Interviewer: A phenylalanine on a target loop sits among several binder side chains in the starting complex. The target is a DUF2147 domain-containing protein from Burkholderiales, and its partner is an 88-residue minibinder.

Target: MTRGILAGLLLAVTGSVWAQANPAGLWRTIDDESGKEKSLVRIVESGGVYTAKVEKITDPAKAAEVCEKCSDERKGQPIVGMTILRGVKQDADDKGLWDGGDILDPKNGKVYKVRLKPIDDGKKLEVRGYIGAPLFGRTQTWIRVE

Starting binder: SLDLFYFPEDPSSPEARAEMRRQFRQNQRDFEVAKEMYINLPNLFFGYGGDDDEQQGHMSPQQQREFQEMIEGYQAYVREFRRYMRQQ

Structure prediction before any mutation:
Amino acid sequence: MTRGILAGLLLAVTGSVWAQANPAGLWRTIDDESGKEKSLVRIVESGGVYTAKVEKITDPAKAAEVCEKCSDERKGQPIVGMTILRGVKQDADDKGLWDGGDILDPKNGKVYKVRLKPIDDGKKLEVRGYIGAPLFGRTQTWIRVE
Amino acid sequence: SLDLFYFPEDPSSPEARAEMRRQFRQNQRDFEVAKEMYINLPNLFFGYGGDDDEQQGHMSPQQQREFQEMIEGYQAYVREFRRYMRQQ
């Protein structure tokens, strides 16, 4: 008999379902005009909750910068190593969407609601920060490194 | 987007009308804040770099489309709100 190994192989066969890749990974943030990398951000998942830290700021002249305008415990703290995305979970109704959390912009210290949507077979991530309704927001696309 | 605003079925209900006016005021405030995201924050999330200038108007083509869509979507919302409030 086929030995029920097919259940395990089903997951391997549905590795294409894995291509609905979640937001976890290492992501390159990109200057929209120049196409140059600005930073690396690592998103990790624990218990269904996604958080992200700034792993690197690409411009070495800015690598030691702090969040001067933050209004919470992040005020004056180094941006490299900072948690900037919190509380994000897969949407209960739209499995291609992760939301319910927030994202900090360390440049201005402002915190926005956030939606994450993996696109291009998980090679890119749409990161949308918004106020109130999702219509009132702005999207940046990040590029997967890992 | 399918994120359109909810309008209760009975526009004559005092409770519905009060809630819609409250949401309209909040949506107006949120819209103004969101406009600032495009005007004062050209590189959302990590736009900090040596060549970043305030108020340059250097939105990417995608950001320009999103900004226009937000403006148009808000204008459509205002029209629907006014239509709703004119009903009995």
């Amino acid at each position: 008999m086929t030995r029920g190994i097919l259940a395990g192989l089903l997951l391997a066969v549905t590795g294409s379902v894995w291509a609905q890749a979640n937001p976890a990974g290492l992501w390159r943030t990109i200057d929209d005009e120049s196409g140059k990398e600005k930073s690396l951000v690592r998103i990790v998942e624990s218990g269904g909750v996604y958080t992200a830290k700034v792993e690197k700021i690409t411009d070495p002249a800015k690598a030691a910068e702090v969040c001067e305008k933050c209004s919470d415990e992040r005020k004056g703290q180094p941006i490299v190593g900072m948690t900037i995305l919190r509380g994000v979970k897969q949407d209960a109704d739209d499995k291609g969407l992760w939301d319910g959390g927030d994202i900090l912009d360390p440049k201005n210290g402002k915190v926005y609601k956030v939606r994450l949507k993996p696109i291009d077979d998980g090679k890119k991530l749409e990161v949308r920060g918004y106020i109130g309704a999702p219509l009132f927001g702005r999207t940046q696309t990040w590029i997967r490194v890992e | 987007s399918l994120d359109l605003f909810y309008f209760p079925e009975d526009p004559s209900s005092p409770e519905a009308r009060a809630e819609m006016r409250r949401q309209f005021r909040q949506n107006q405030r949120d819209f103004e804040v969101a406009k600032e995201m495009y005007i004062n924050l050209p590189n959302l999330f990590f736009g900090y770099g040596g060549d970043d200038d305030e108020q340059q108007g250097h939105m990417s083509p995608q950001q320009q489309r999103e900004f226009q869509e937000m403006i148009e979507g808000y204008q459509a919302y205002v029209r629907e709100f006014r239509r709703y409030m004119r009903q009995q």

How is each step judged?

Designer: Every structure and effect here comes from computational prediction, and none is measured. Each step alters the incumbent, the best design so far, and is compared with it. Changes carry forward only when the step improves on it.

Interviewer: Following p.Ala34Met, how does the binder compare with the start?

Designer: It is predicted to bind far better and becomes the incumbent. In helix 1, alanine reaches only target Phe136, while methionine also meets target Tyr112, Ile131 and Gly137. The longer, flexible side chain probably fills hydrophobic space that alanine leaves empty.

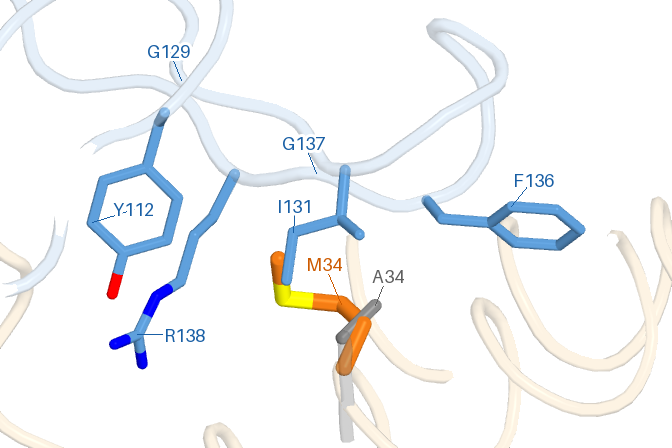
The p.Ala34Met change, old side chain gray and new orange, with target residues including Tyr112, Ile131 and Phe136 in blue. Throughout, dashed lines are the polar contacts of just the one model drawn; a bond that most other predictions lack is treated as absent in the text.

Interviewer: Sort p.Leu4Asp into a bin: stronger, weaker or unchanged.

Designer: Stronger, by prediction, so it carries forward. This loop leucine has no lasting contact, whereas aspartate rests against target Pro134 and hydrogen-bonds to the backbone of target Leu135, which a leucine side chain cannot do.

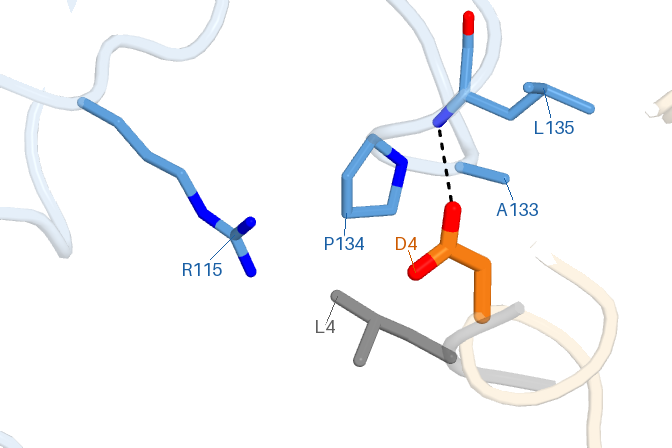
The p.Leu4Asp change beside target Ala133, Pro134 and Leu135.

Interviewer: Does p.Phe5Tyr gain or lose affinity?

Designer: It loses a great deal of predicted affinity. The loop phenylalanine lies against target Ala133, Leu135 and Phe136. Tyrosine keeps only Ala133, and binder Asp4 loses its hydrogen bond. The added hydroxyl seems poorly suited to this nonpolar patch.

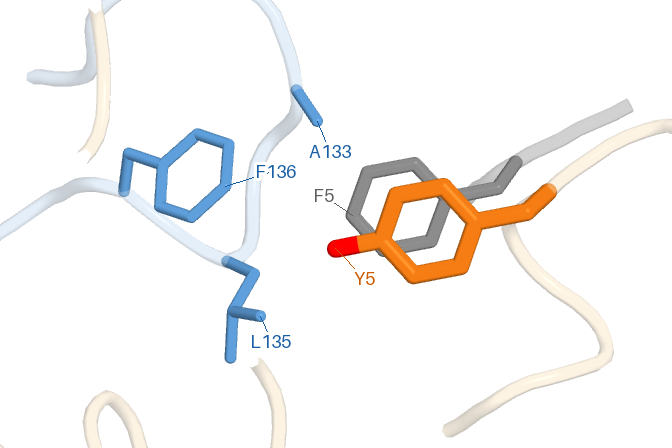
The p.Phe5Tyr change with target Ala133, Leu135 and Phe136.

Interviewer: How does p.Asp51Tyr/p.Glu66Leu compare with the incumbent?

Designer: It is predicted to bind worse. Binder Glu66, in helix 2, forms a salt bridge with target Arg128 and hydrogen-bonds to the side chain and backbone of target Thr139. Leucine merely touches that threonine. At binder loop position 51, tyrosine grazes target Asp31, Lys38 and Lys107, where aspartate has no stable contact. The lost polar bonds are the likelier cause, but the changes come together.

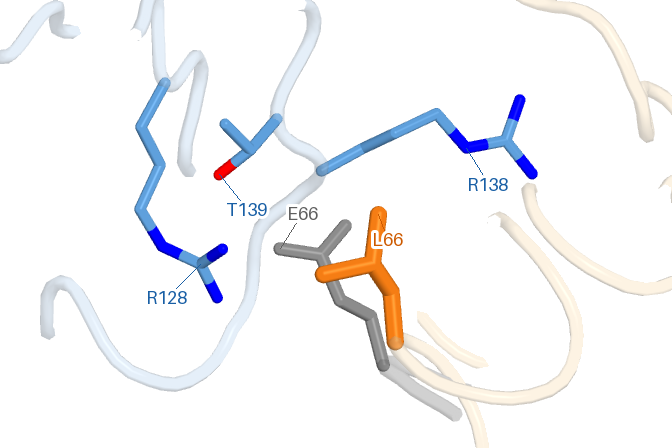
The p.Glu66Leu change with target Arg128, Arg138 and Thr139.

Interviewer: Is p.Glu66Lys stronger, weaker or unchanged?

Designer: Much weaker in the model. Lysine holds none of glutamate's contacts, and the binder shifts on the target. A positive charge is probably unwelcome near target Arg128, and both replacements suggest this site prefers a carboxylate.

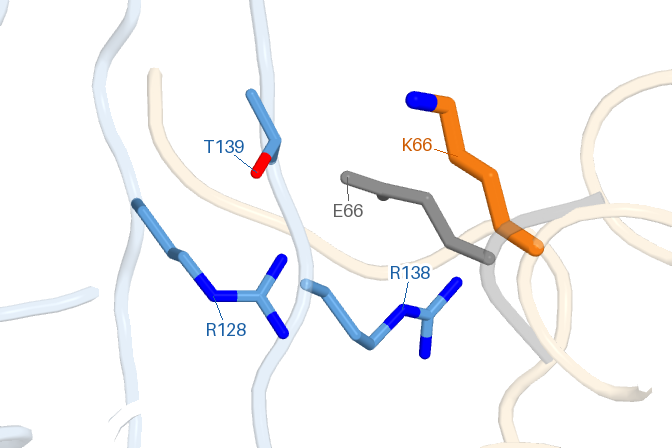
The p.Glu66Lys change with target Arg128, Arg138 and Thr139.

Interviewer: Does affinity rise or fall with p.Gly73Phe?

Designer: Predicted affinity falls sharply. This helix 2 glycine only skims target Leu135, while phenylalanine presses on both it and target Phe136. However, binder Asp4 loses its hydrogen bond, binder Phe5 leaves Leu135, and binder Asn27 leaves Phe136. The ring may crowd an already occupied patch.

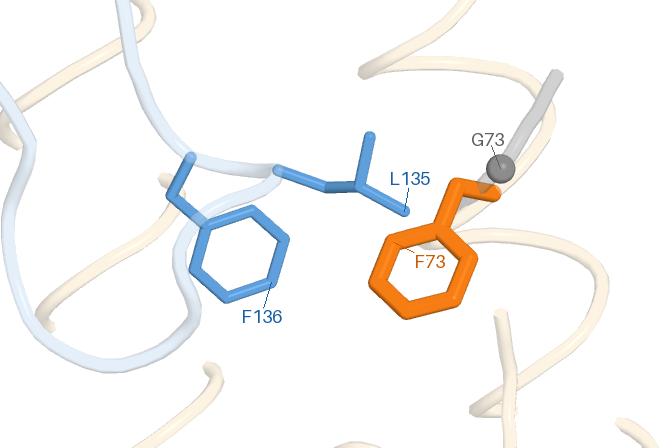
The p.Gly73Phe change beside target Leu135 and Phe136.

Interviewer: After p.Gln62Phe, how does binding compare?

Designer: It is modelled as worse. In helix 2, glutamine's glancing contact with target Thr139 becomes a firmer one with the ring. No contact disappears, so the contacts do not explain the decline.

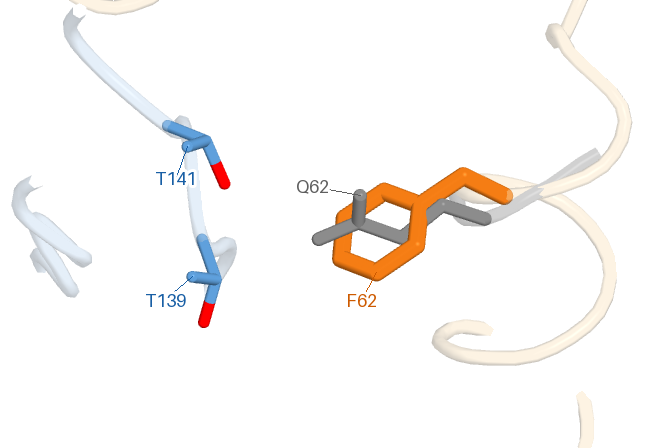
The p.Gln62Phe change with target Thr139 and Thr141.

Interviewer: Which bin takes p.Met34Tyr/p.Phe45Ser?

Designer: Far weaker, as predicted binding goes. Binder Tyr34 gives up target Ile131 while gaining target Arg138 and a hydrogen bond to the backbone of target Gly137. In the binder loop, Phe45 lies against target Tyr112, Gly129 and Gln140, whereas serine only brushes target Asp105 and Gln140. Binder Asp30 and Val33 also lose Ile131. Reduced nonpolar packing is a plausible cause, though neither change is isolated.

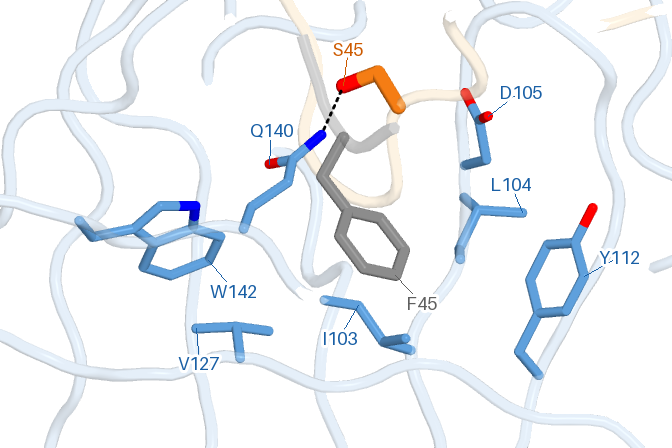
The p.Phe45Ser change with target Asp105, Tyr112 and Gln140.

Interviewer: Does p.Phe31Tyr/p.Met37Asp gain or lose affinity?

Designer: It gains predicted affinity, and both helix 1 changes join the incumbent. Either ring at binder position 31 touches target Phe136. Binder Asp37 stays against target Lys110 and Tyr112, trading methionine's backbone bond to target Arg138 for a salt bridge with the lysine and a hydrogen bond with the tyrosine. That pairing could explain the gain, but binder Tyr31 may contribute.

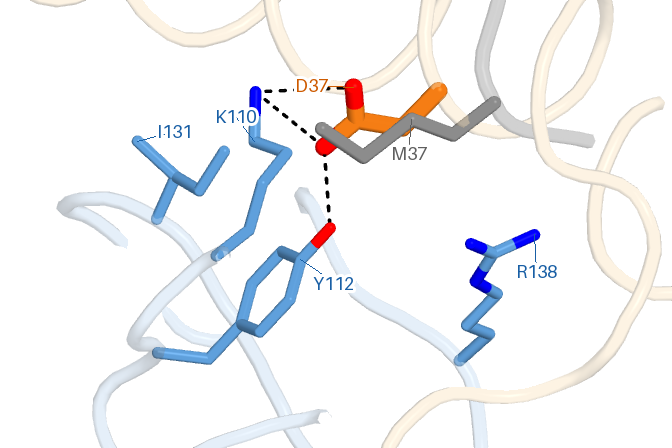
The p.Met37Asp change with target Lys110, Tyr112 and Arg138.

Interviewer: How does p.Asn43Gln/p.Phe45Tyr fare against this incumbent?

Designer: Computed binding is worse. Binder loop position 43 loses a faint contact with target Lys107. Binder Tyr45 meets target Lys38, abandoning phenylalanine's place against target Tyr112, Gly129 and Arg138 and its backbone bond to target Asp105. The hydroxyl may fit that place poorly, although either change could move the loop.

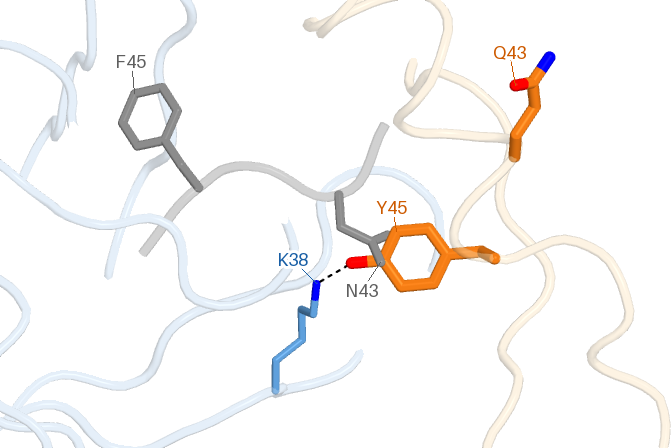
The p.Asn43Gln/p.Phe45Tyr changes with target Lys38, the old binder overlaid on the new pose.

Interviewer: Where does p.Asp4Met belong: stronger, weaker or unchanged?

Designer: Weaker, in the prediction. Methionine touches target Pro134 and Leu135 but lacks aspartate's hydrogen bond to the latter's backbone. Since leucine also trails aspartate here, that bond appears more useful than hydrophobic bulk.

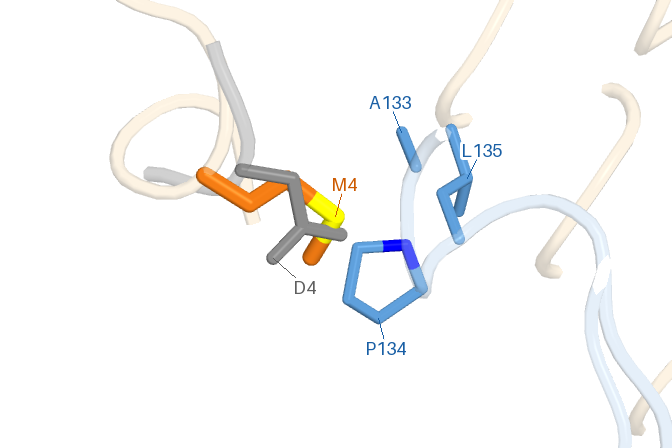
The p.Asp4Met change beside target Ala133, Pro134 and Leu135.

Interviewer: Is affinity gained or lost with p.Asn27Leu?

Designer: Modelled affinity is lost. Both side chains contact target Phe136 from helix 1, so the local contacts offer no explanation. Others rearrange, with binder Met70 leaving target Leu135, for example, but the cause is uncertain.

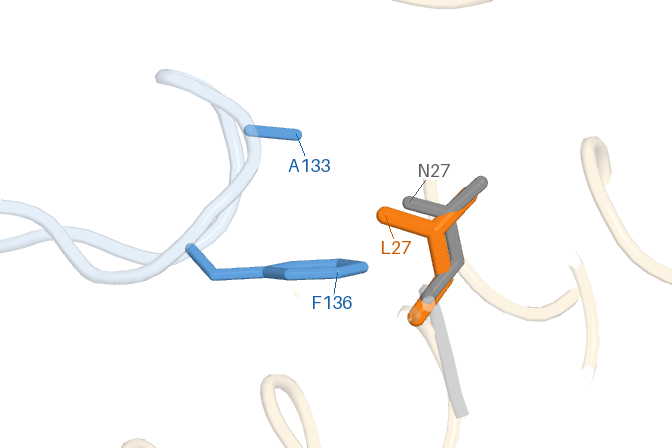
The p.Asn27Leu change with target Ala133 and Phe136.

Interviewer: Following p.Tyr38Trp, how does the binder compare?

Designer: It is expected to bind comparably, so tyrosine stays. Both helix 1 rings lie against target Arg138 and hydrogen-bond to the backbone of target Gly137. Tryptophan's ring NH can plausibly stand in for the hydroxyl, although packing against the glycine is lost.

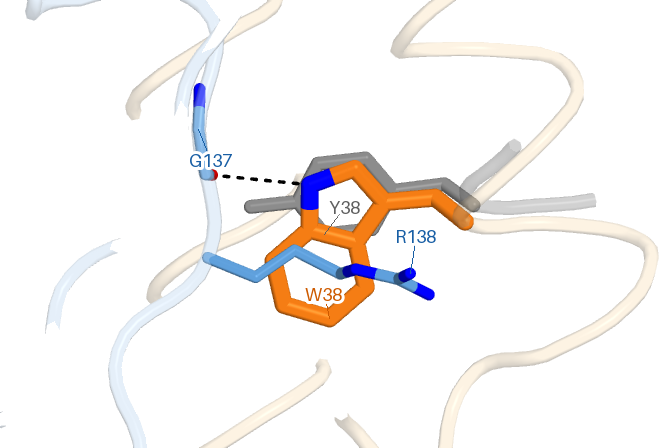
The p.Tyr38Trp change with target Gly137 and Arg138.

Interviewer: Which bin fits p.Val33Leu?

Designer: Essentially unchanged in predicted binding, so valine stays. Either branched hydrophobic residue meets target Ile131 from helix 1, and the extra carbon finds no new partner.

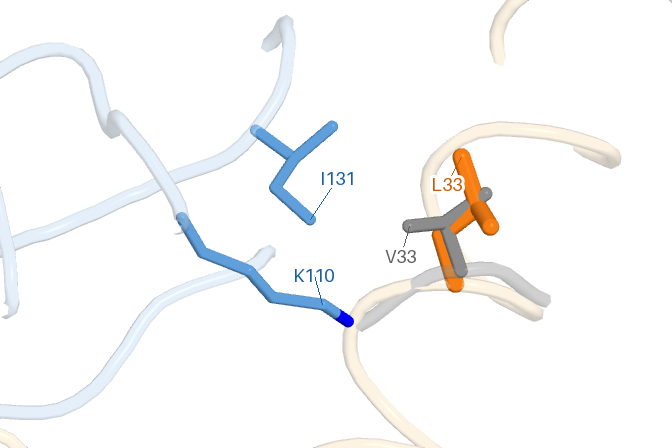
The p.Val33Leu change beside target Lys110 and Ile131.

Interviewer: Does p.Tyr48Ala gain or lose affinity?

Designer: Neither, to judge by the prediction, and the incumbent stands. The loop tyrosine contacts target Ile57, Lys62, Glu65, Ile79 and Lys107, hydrogen-bonding to the glutamate, while alanine keeps only Ile57. New backbone bonds, from binder Leu44 to target Gln140 and binder Gly47 to target Ser39, may compensate, or the ring may contribute little.

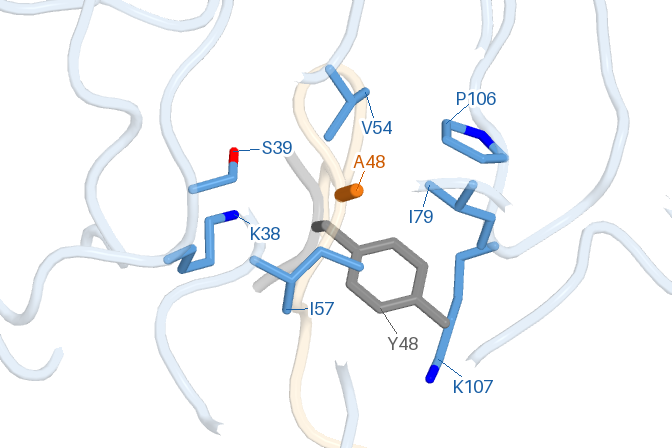
The p.Tyr48Ala change with target Ser39, Ile57, Ile79 and Lys107.

Interviewer: How does binding compare after p.Val33Phe/p.Gly50Tyr?

Designer: It is predicted to be worse. Binder Phe33 keeps target Ile131 and adds target Lys110, while binder loop position 50 only grazes the target with either residue. Binder Asp37 stops packing against target Tyr112, and binder Phe45 loses its backbone bond to target Asp105. Added bulk or the loss of glycine's flexibility could be responsible.

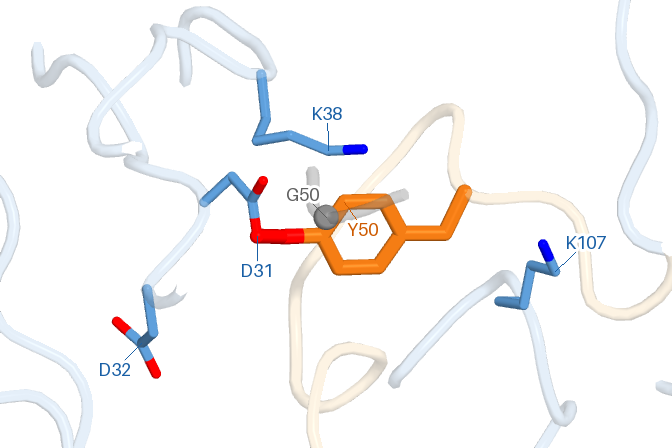
The p.Gly50Tyr change with target Asp31, Lys38 and Lys107, the old binder overlaid on the new pose.

Interviewer: Is p.Leu44Phe stronger, weaker or unchanged?

Designer: About unchanged in the model, so leucine stays. The loop leucine touches target Arg138, and phenylalanine extends to target Thr139 and Gln140 as well. The wider contact brings no evident benefit.

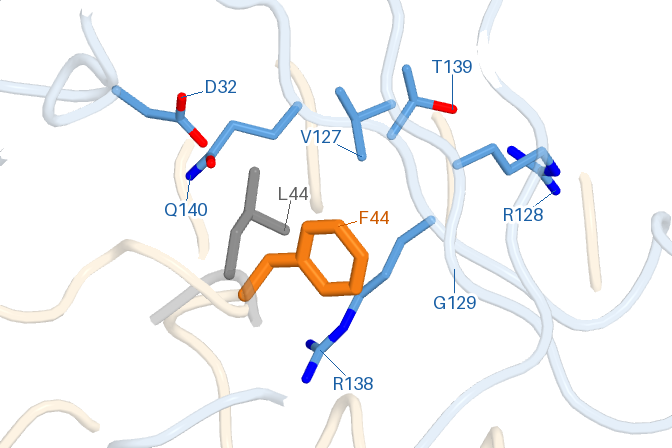
The p.Leu44Phe change with target Arg138, Thr139 and Gln140.

Interviewer: Which design is best overall?

Designer: The one carrying p.Leu4Asp/p.Phe31Tyr/p.Ala34Met/p.Met37Asp. It is predicted to bind far better than the start, with a confidently modelled interface.

Its sequence: SLDDFYFPEDPSSPEARAEMRRQFRQNQRDYEVMKEDYINLPNLFFGYGGDDDEQQGHMSPQQQREFQEMIEGYQAYVREFRRYMRQQ

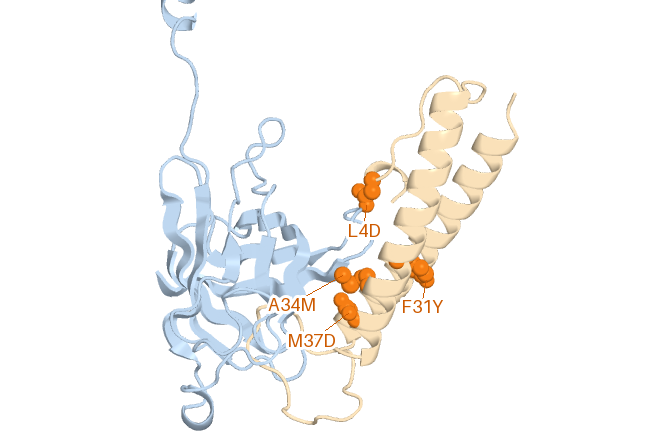
The whole final complex, target pale blue and binder pale orange, with side chains that differ from the start as orange spheres.

Interviewer: What does this target want from a binder?

Designer: The predictions favor a close nonpolar fit around the target loop from Ile131 to Phe136, especially from methionine at binder position 34 and phenylalanine at 5. Phenylalanine also looks preferable at binder position 45, though that evidence comes from paired changes.

Around that core, they favor carboxylates with specific partners: binder Asp4 for the backbone of target Leu135, binder Glu66 for target Arg128 and Thr139, and probably binder Asp37, introduced alongside Tyr31, for target Lys110 and Tyr112. The binder tolerates leucine at 33, tryptophan at 38, phenylalanine at 44 and alanine at 48.

The binder changes they disfavor are a positive charge at 66, a hydroxyl on the ring at 5, hydrophobic replacements at 4 or 27, and phenylalanine at 62 or 73, even where the new side chain touches more of the target.